Student: The target is an anti-sigma F factor antagonist from Oscillospiraceae: MHFNFVIKKNTLIVKIVGELDHHSAGELREQLDSKIITEGISNLVFDLSDLVFMDSSGIGVIIGRYKLIKSLGGEVYIVSTSKNVDKLLSLSGIPDIIKVTKTYEETE

The starting binder is a nanobody, numbered sequentially along its chain: QVQLQESGGGLVQAGGSLRLSCVASGRPVSSLLMVWFRQAPGKERKFVAAILGEWESYAESVKGRFTISRDNAKNTVHLQMNSLKPEDTAVYYCHSREPGSTNSYWGKGTQVTVSS

A model of the two together, with the target as the first chain:
């Protein structure tokens, strides 16, 4: 699993490539929390377009960061152009609470 | 405006324990994101632990050894540090951030030195 961050003002964009599972979730969680806190982040964008697989540990990372950002008064978005990701998300219930869009412009 | 004052630092031998305190004024600690950071000599300031409502987070390097907690009656946040190691040596800073705001506040720091 590979991820990278882009910061635009108070928005953190994390792009996740590969598999987000119980082996990879811990490091992602710690780095997200560290960035959100140290960089004064209020809004979070998960770019999942290149995500191949996600299990309950990965869902937990997304839900946990959603709760954190909402408590800080911000918004969370998911960006994806992948039908496979759309299917994974629909089974999780995440789209009921986090807006899923196809472009970064829709996160503004 | 929020003001933060840390205390509880000192010199301790490896394996020992310390308890840091951060007293806040101006706002209840229960309504704030409260964070401990640390900065070792020559290094960048790094996240240690945070608390907001029921949510807590820890850096992997301290998980299981450090515990963040809140005492609302004294408007204080604590960092209980157990099983201390020489690499925990740093200035520890209390940091606070208001939800829904860009306002944030820093304490002056308290030195923790862990000798082998």
């Amino acid at each position: 699993m590979h991820f990278n961050f882009v910061i635009k003002k108070n928005t953190l964009i994390v792009k996740i490539v590969g598999e987000l599972d119980h082996h990879s979730a811990g490091e992602l969680r710690e780095q997200l929390d560290s960035k959100i806190i140290t960089e004064g982040i209020s809004n979070l964008v998960f770019d999942l377009s290149d995500l191949v697989f996600m299990d309950s540990s990965g869902i937990g990372v997304i839900i946990g960061r959603y709760k954190l950002i909402k408590s800080l008064g911000g918004e969370v978005y998911i960006v994806s152009t992948s039908k496979n990701v759309d299917k994974l998300l629909s089974l999780s219930g995440i789209p009921d609470i986090i807006k899923v869009t196809k472009t970064y412009e829709e996160t503004e | 405006q929020v003001q933060l004052q840390e205390s509880g630092g000192g010199l301790v031998q490896a394996g020992g324990s310390l308890r840091l305190s951060c007293v806040a004024s101006g706002r209840p600690v229960s309504s704030l994101l409260m964070v401990w950071f640390r900065q070792a000599p020559g290094k960048e300031r790094k996240f240690v632990a945070a608390i907001l409502g029921e949510w807590e987070s820890y850096a992997e390097s301290v998980k299981g050894r450090f515990t963040i907690s809140r005492d609302n009656a004294k408007n204080t946040v604590h960092l209980q540090m157990n099983s201390l190691k020489p690499e925990d040596t740093a200035v520890y800073y209390c940091h606070s951030r208001e939800p829904g705001s860009t306002n944030s506040y820093w304490g002056k720091g308290t030195q923790v030195t862990v000798s082998s």

Where do they meet?

Tutor: On two helical stretches of the target and their adjoining loops. The binder's CDR1 and framework cover target Ile37, CDR2 reaches target Asp33 and Leu68, and CDR3 lies by target Gly40 and Leu72. All structures and binding outcomes here are computed, not measured.

Student: Call the best binder so far the parent sequence. The first mutant has phenylalanine in place of Leu52, glutamate in place of Ser57 and alanine in place of Gly100. Leu52 touches target Ser71 and Leu72, while Ser57 hydrogen-bonds to target Asp33, and Gly100 to target Leu72's backbone. What is the net effect?

Tutor: A large predicted loss in binding, with no reliable pose. Glutamate may repel target Asp33, though no edit is isolated.

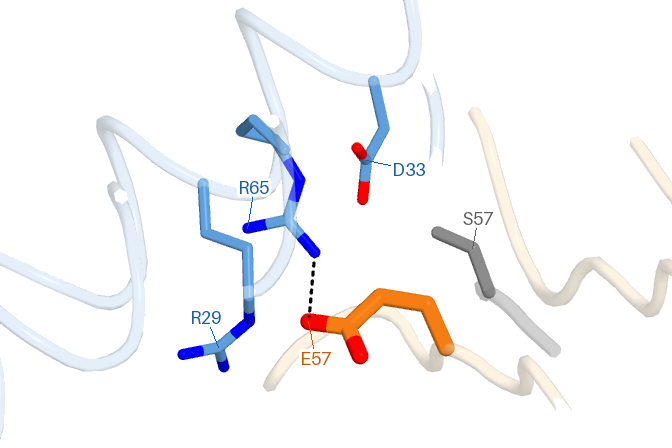
Glutamate (orange) in place of binder Ser57 (gray), with target Arg29, Asp33 and Arg65 in blue. In every panel, a dashed line is a polar contact in that particular model; the discussion ignores those that don't recur across predictions.

Student: Take tyrosine in place of Val35, arginine in place of Trp55 and tyrosine in place of Gly100. Val35 contacts target Ile37, and Trp55 target Asp33 and Leu68. Does affinity improve?

Tutor: No, predicted affinity falls sharply, and the binder's placement is uncertain. Tyr35 may crowd target Ile37, or arginine may poorly replace tryptophan's broad ring.

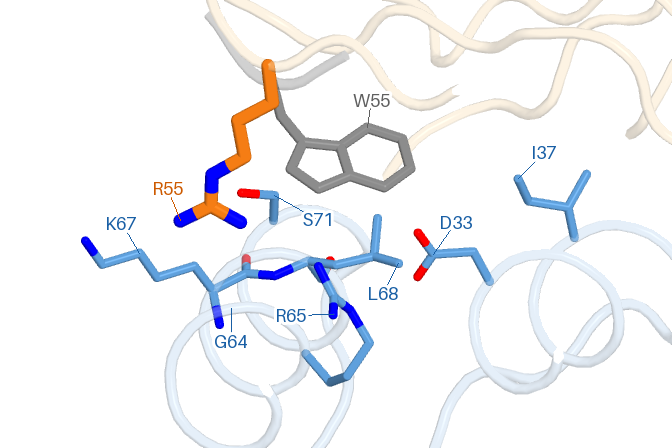
Arginine in place of binder Trp55, overlaid on the parent's pose, with target Asp33 and Leu68.

Student: Next come alanine in place of Leu33, tyrosine in place of Gly100 and serine in place of Thr102. Leu33 and Gly100 touch target Leu72; Thr102 has no steady partner. Mutant and parent bind about equally: true or false?

Tutor: False; the mutant is predicted to bind far better and becomes the parent sequence. Tyr100 keeps the backbone bond and adds contact with target Gly73, Ser102 meets target Gly40, and Ala33 loses contact. Covering the backbone exposed at those glycines may help, but the edits share the credit.

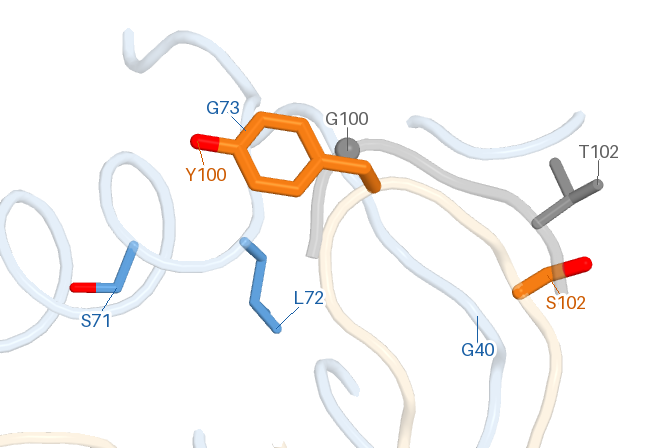
Tyrosine in place of binder Gly100 and serine in place of Thr102, with target Gly40, Leu72 and Gly73.

Student: What is the net effect of asparagine in place of Gly53, aspartate in place of Glu54 and isoleucine in place of Glu98? None of the originals steadily touches the target.

Tutor: A large predicted loss. The replacements make no steady contact either. Binder Leu52 leaves target Ser71, while binder Ser57 and Tyr58 gain hydrogen bonds to target Arg29, suggesting that CDR2 rearranges.

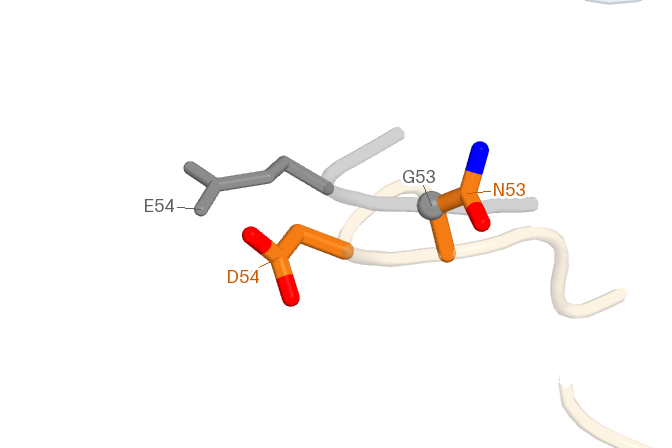
Asparagine in place of binder Gly53 and aspartate in place of Glu54, with no target residue nearby.

Student: Consider alanine in place of Leu52, lysine in place of Ala59 and isoleucine in place of Arg97. Ala59 touches target Glu30. Arg97 hydrogen-bonds to the backbone of target Ile36 and Ile41 and lies against target Ile37, Gly40 and Leu72. Is affinity gained?

Tutor: No, modelled affinity drops steeply, without a dependable pose. Isoleucine's side chain cannot donate hydrogen bonds, and alanine probably gives up leucine's packing.

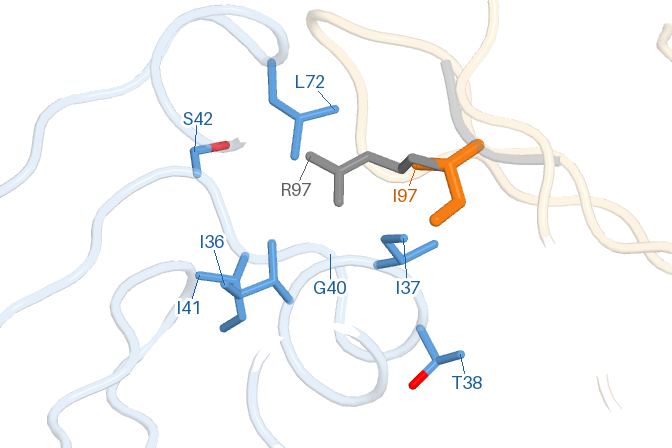
Isoleucine in place of binder Arg97, overlaid on the parent's pose, with target Ile36 and Ile41.

Student: Now aspartate in place of Gly53, tryptophan in place of Arg97 and threonine in place of Ser101, of which only Arg97 has steady contacts. Binding stays about equal: true or false?

Tutor: False; predicted binding is far worse, and no clear pose emerges. A rigid indole probably cannot bridge backbone carbonyls as arginine does.

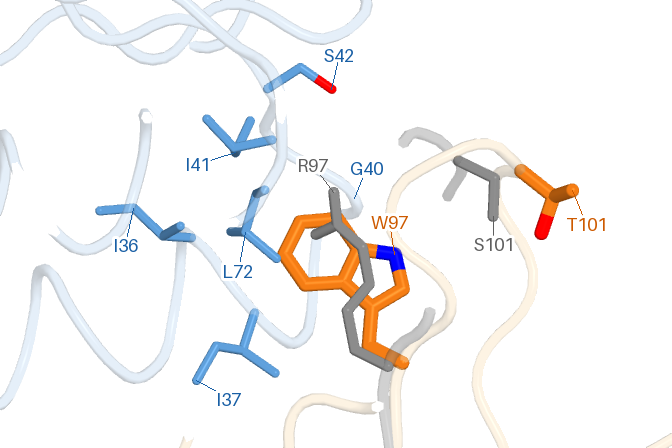
Tryptophan in place of binder Arg97 and threonine in place of Ser101, overlaid on the parent's pose, with target Ile36 and Ile41.

Student: What is the net effect of serine in place of Trp55, threonine in place of Ser57 and asparagine in place of Arg97? In this parent, Trp55 also hydrogen-bonds to target Gly64's backbone.

Tutor: A large computed loss, with the complex unresolved. Serine and asparagine can donate hydrogen bonds, but are probably too short to reach the same partners.

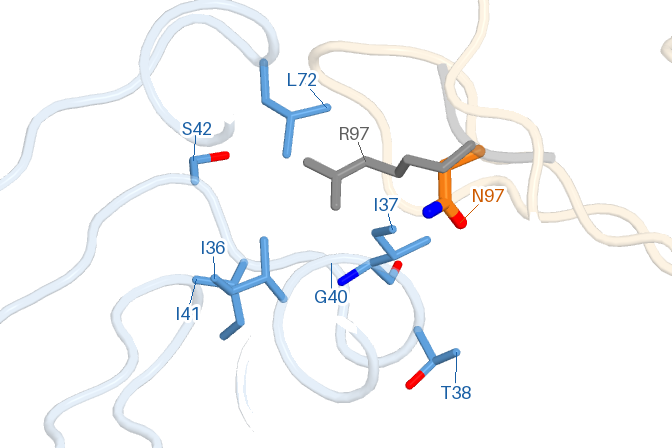
Asparagine in place of binder Arg97, overlaid on the parent's pose, with target Ile36 and Ile41.

Student: Try proline in place of Ala50, which grazes target Ile37, aspartate in place of Ser57 and lysine in place of Arg97. Does affinity rise?

Tutor: No, it is predicted to fall greatly, with no trustworthy pose. Lysine keeps the charge but lacks arginine's branched donor group. Proline may also distort its strand, and aspartate may repel target Asp33.

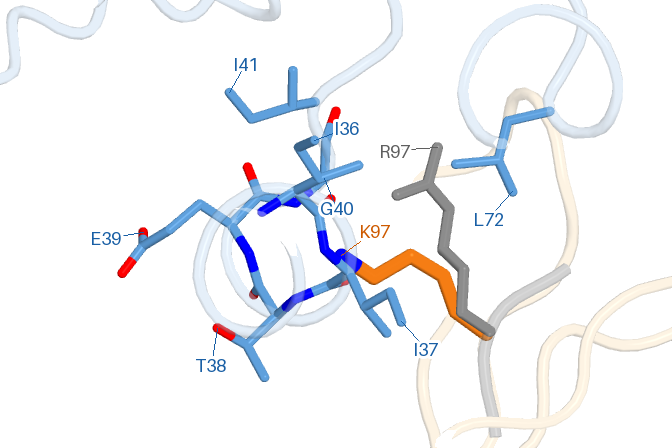
Lysine in place of binder Arg97, overlaid on the parent's pose, with target Ile36, Glu39 and Ile41.

Student: Take methionine in place of Ala59, glutamate in place of Arg97 and aspartate in place of Pro99, which rests on target Leu72. Binding is similar: true or false?

Tutor: False; it is modelled as far weaker, with uncertain placement. Carboxylates seem ill suited to backbone carbonyls and a hydrophobic leucine.

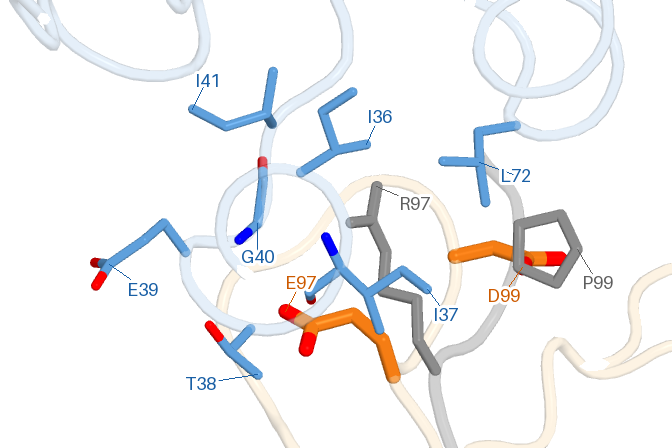
Glutamate in place of binder Arg97 and aspartate in place of Pro99, overlaid on the parent's pose, with target Ile36, Ile41 and Leu72.

Student: What is the net effect of leucine in place of Ser57, serine in place of Tyr100 and arginine in place of Ser102? The originals contact target Asp33, Leu72, Gly73 and Gly40.

Tutor: A large predicted loss. Leu57 touches target Asp33 and Ile37 without a hydrogen bond, Ser100 and Arg102 lack steady contacts, and binder Arg97 loses its bond to target Ile36. The added packing apparently cannot compensate.

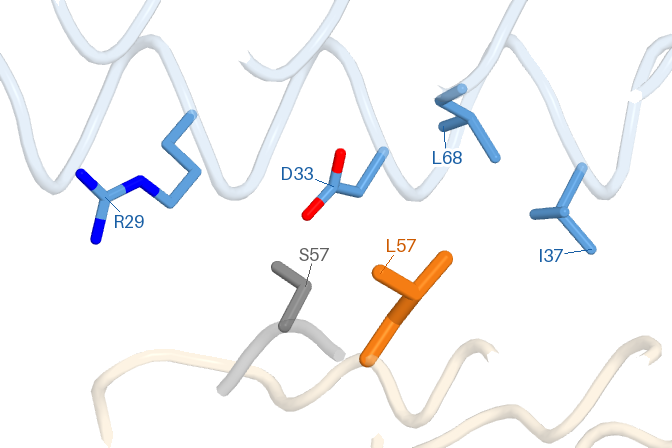
Leucine in place of binder Ser57, with target Asp33 and Ile37.

Student: Next are glutamine in place of His95, which touches target Thr38, alanine in place of Pro99 and phenylalanine in place of Tyr100. Is affinity gained?

Tutor: No, computed affinity is much lower. Lost packing is plausible, but without a reliable pose, contacts cannot explain it.

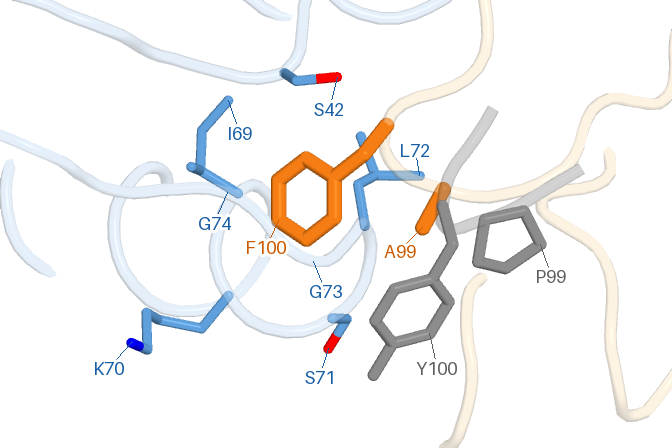
Alanine in place of binder Pro99 and phenylalanine in place of Tyr100, overlaid on the parent's pose, with target Leu72 and Gly73.

Student: Consider valine in place of Ala50, tryptophan in place of Arg97 and histidine in place of Tyr100, positions facing target Ile37 and Leu72. Binding is about equal: true or false?

Tutor: False; it is predicted to be far worse, with no settled pose. Losing arginine's hydrogen bonds is again a likely contributor.

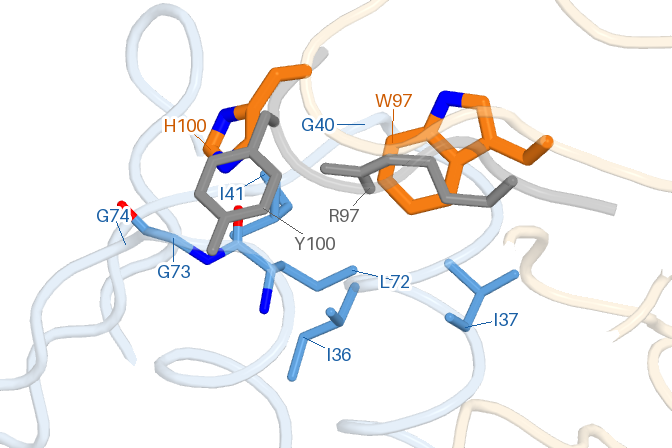
Tryptophan in place of binder Arg97 and histidine in place of Tyr100, with target Ile36, Ile41 and Leu72.

Student: What is the net effect of aspartate in place of Glu54, isoleucine in place of Glu98 and threonine in place of Ser101? None of the originals has a steady target partner.

Tutor: A predicted gain in binding, making this the parent sequence. The replacements also lack steady contacts, and a new one between binder Phe37 and target Ser34 hardly explains the gain. Asp54 and Ile98 fare badly alongside Asn53, so losing Gly53 may hurt, Thr101 may help, or both.

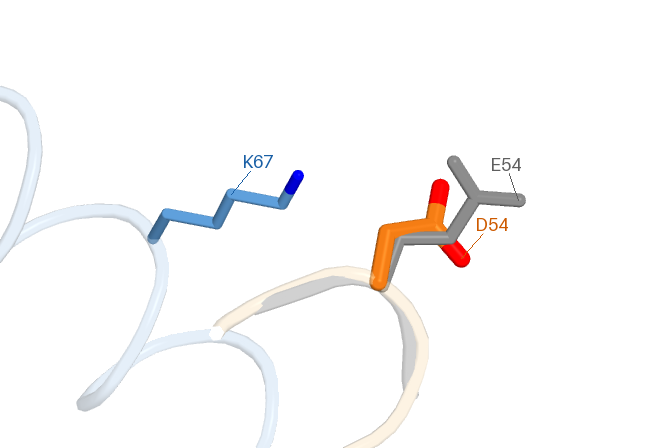
Aspartate in place of binder Glu54, with target Lys67.

Student: Now phenylalanine in place of Leu52, isoleucine in place of Ser57 and tryptophan in place of Tyr100. Leu52 and Tyr100 both lean on target Leu72. Does affinity improve?

Tutor: No, predicted affinity drops sharply, leaving the pose in doubt. Bigger rings may crowd that leucine, and isoleucine cannot keep the hydrogen bond to target Asp33.

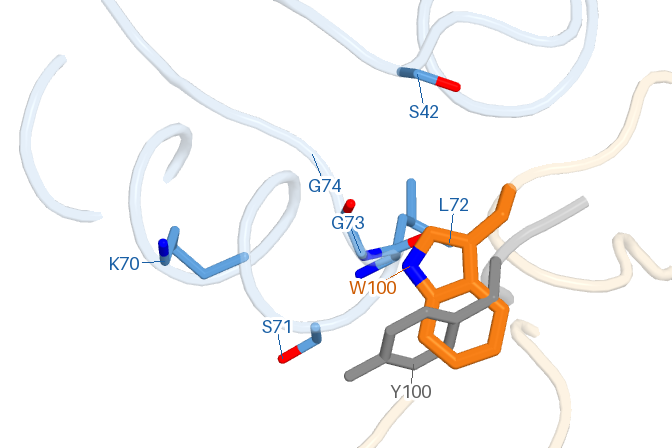
Tryptophan in place of binder Tyr100, overlaid on the parent's pose, with target Leu72 and Gly73.

Student: Take aspartate in place of Ala50, glycine in place of Ala59 and arginine in place of Ser104, which brushes target Thr38. Binding is comparable: true or false?

Tutor: False; modelled binding is far weaker, with no convincing pose. Burying aspartate's charge beside target Ile37 could be costly.

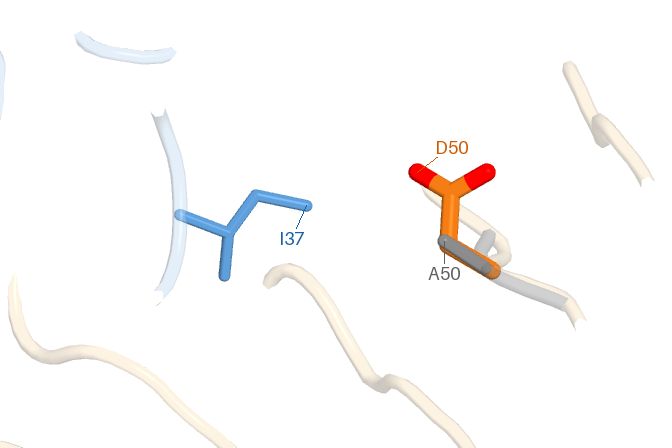
Aspartate in place of binder Ala50, overlaid on the parent's pose, with target Ile37.

Student: What is the net effect of histidine in place of each of Arg97, Pro99 and Tyr100? All three originals touch target Leu72.

Tutor: A large computed loss, and the pose shifts. His97 keeps only the contact with target Gly40, His99 still rests on target Leu72, and His100 merely grazes it. Losing the hydrogen bonds to the target's backbone probably loosens CDR3, and new ones from binder Ser57 and Tyr58 to target Arg29 seem unable to compensate.

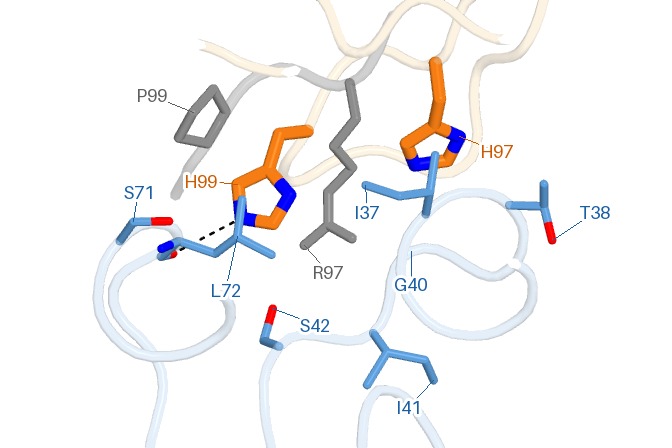
Histidine in place of binder Arg97 and Pro99, with target Gly40, Ile41 and Leu72.

Student: Consider alanine in place of Asp54, arginine in place of Ala59 and tyrosine in place of Ser102. Ala59 touches target Glu30, and Ser102 target Gly40. Is affinity gained?

Tutor: No, predicted affinity is much lower, with placement unclear. Arginine could in principle pair with target Glu30, but both contact sites may depend on the close fit of their small side chains.

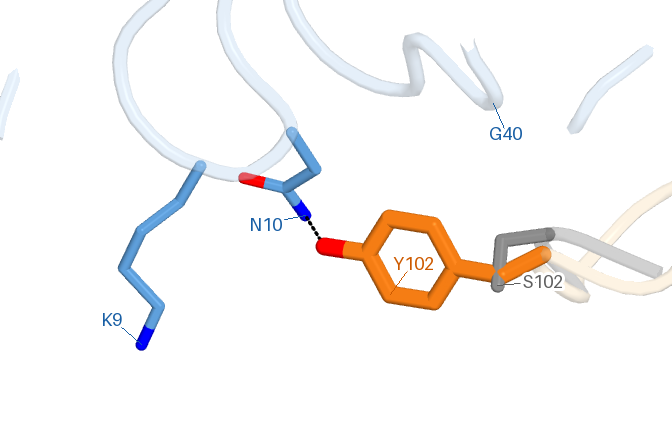
Tyrosine in place of binder Ser102, with target Lys9, Asn10 and Gly40.

Student: Take aspartate in place of Gly53, threonine in place of Tyr58 and alanine in place of Pro99. Only Pro99 has a steady partner, target Leu72. Binding is about equal: true or false?

Tutor: False; the mutant is predicted to bind worse. Asp53 just brushes target Ser71, Thr58 has no steady contact, and Ala99 only grazes target Ser71 and Leu72. Thinner packing on that leucine may contribute, as may losing glycine's flexibility.

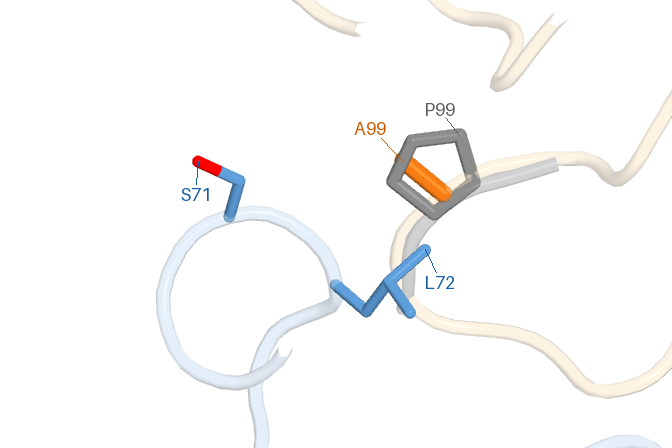
Alanine in place of binder Pro99, with target Ser71 and Leu72.

Student: What is the net effect of isoleucine in place of Leu52, lysine in place of Ser57 and histidine in place of Tyr100? Leu52 and Tyr100 touch target Leu72, and Ser57 bonds to target Asp33.

Tutor: A large predicted loss, without a dependable pose. Lysine complements the aspartate's charge but may be too long for serine's spot, and the other two edits may fit less well around target Leu72.

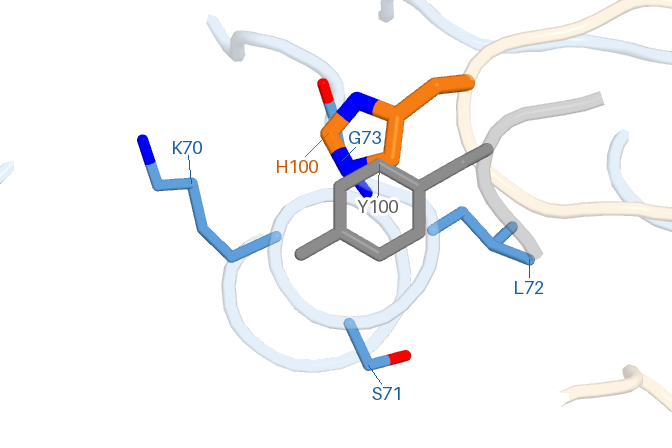
Histidine in place of binder Tyr100, with target Ser71, Leu72 and Gly73.

Student: Which design comes out best?

Tutor: The one with alanine in place of Leu33, aspartate in place of Glu54, isoleucine in place of Glu98, tyrosine in place of Gly100, threonine in place of Ser101 and serine in place of Thr102. Its interface is confidently modelled, and it is predicted to bind far better than the starting nanobody: QVQLQESGGGLVQAGGSLRLSCVASGRPVSSLAMVWFRQAPGKERKFVAAILGDWESYAESVKGRFTISRDNAKNTVHLQMNSLKPEDTAVYYCHSRIPYTSNSYWGKGTQVTVSS

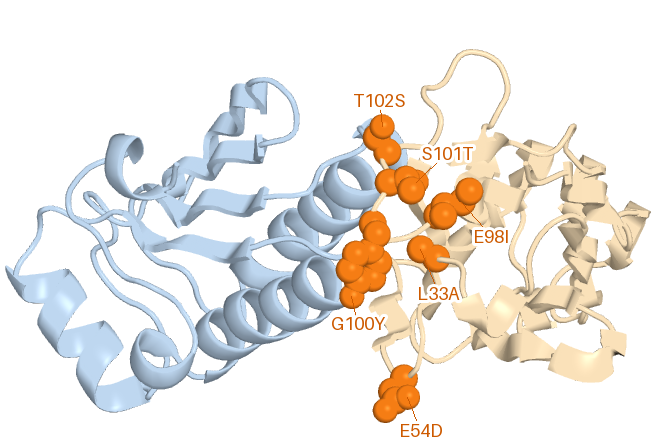
The whole final complex, with the target pale blue, the binder pale orange and the side chains that differ from the start as orange spheres.

Student: So what does this target want from a binder?

Tutor: The predictions favor arginine at binder position 97, bridging the backbone of target Ile36 and Ile41, and serine at 57, a small hydrogen-bond donor for target Asp33. They favor surrounding target Leu72 with the nonpolar surfaces of binder Leu52, Pro99 and Tyr100, and laying binder Trp55's broad ring against target Asp33 and Leu68. Hydrophobic binder Val35, Phe37 and Phe47 cover the helix carrying target Ile37, while binder Ala50, Ala59 and Ser102 stay small.

They disfavor replacing binder Arg97, even with lysine, adding charge or bulk at binder positions 50, 57, 59 and 102, and giving up binder Gly53. Since every mutant carries three edits, each of these preferences remains an inference.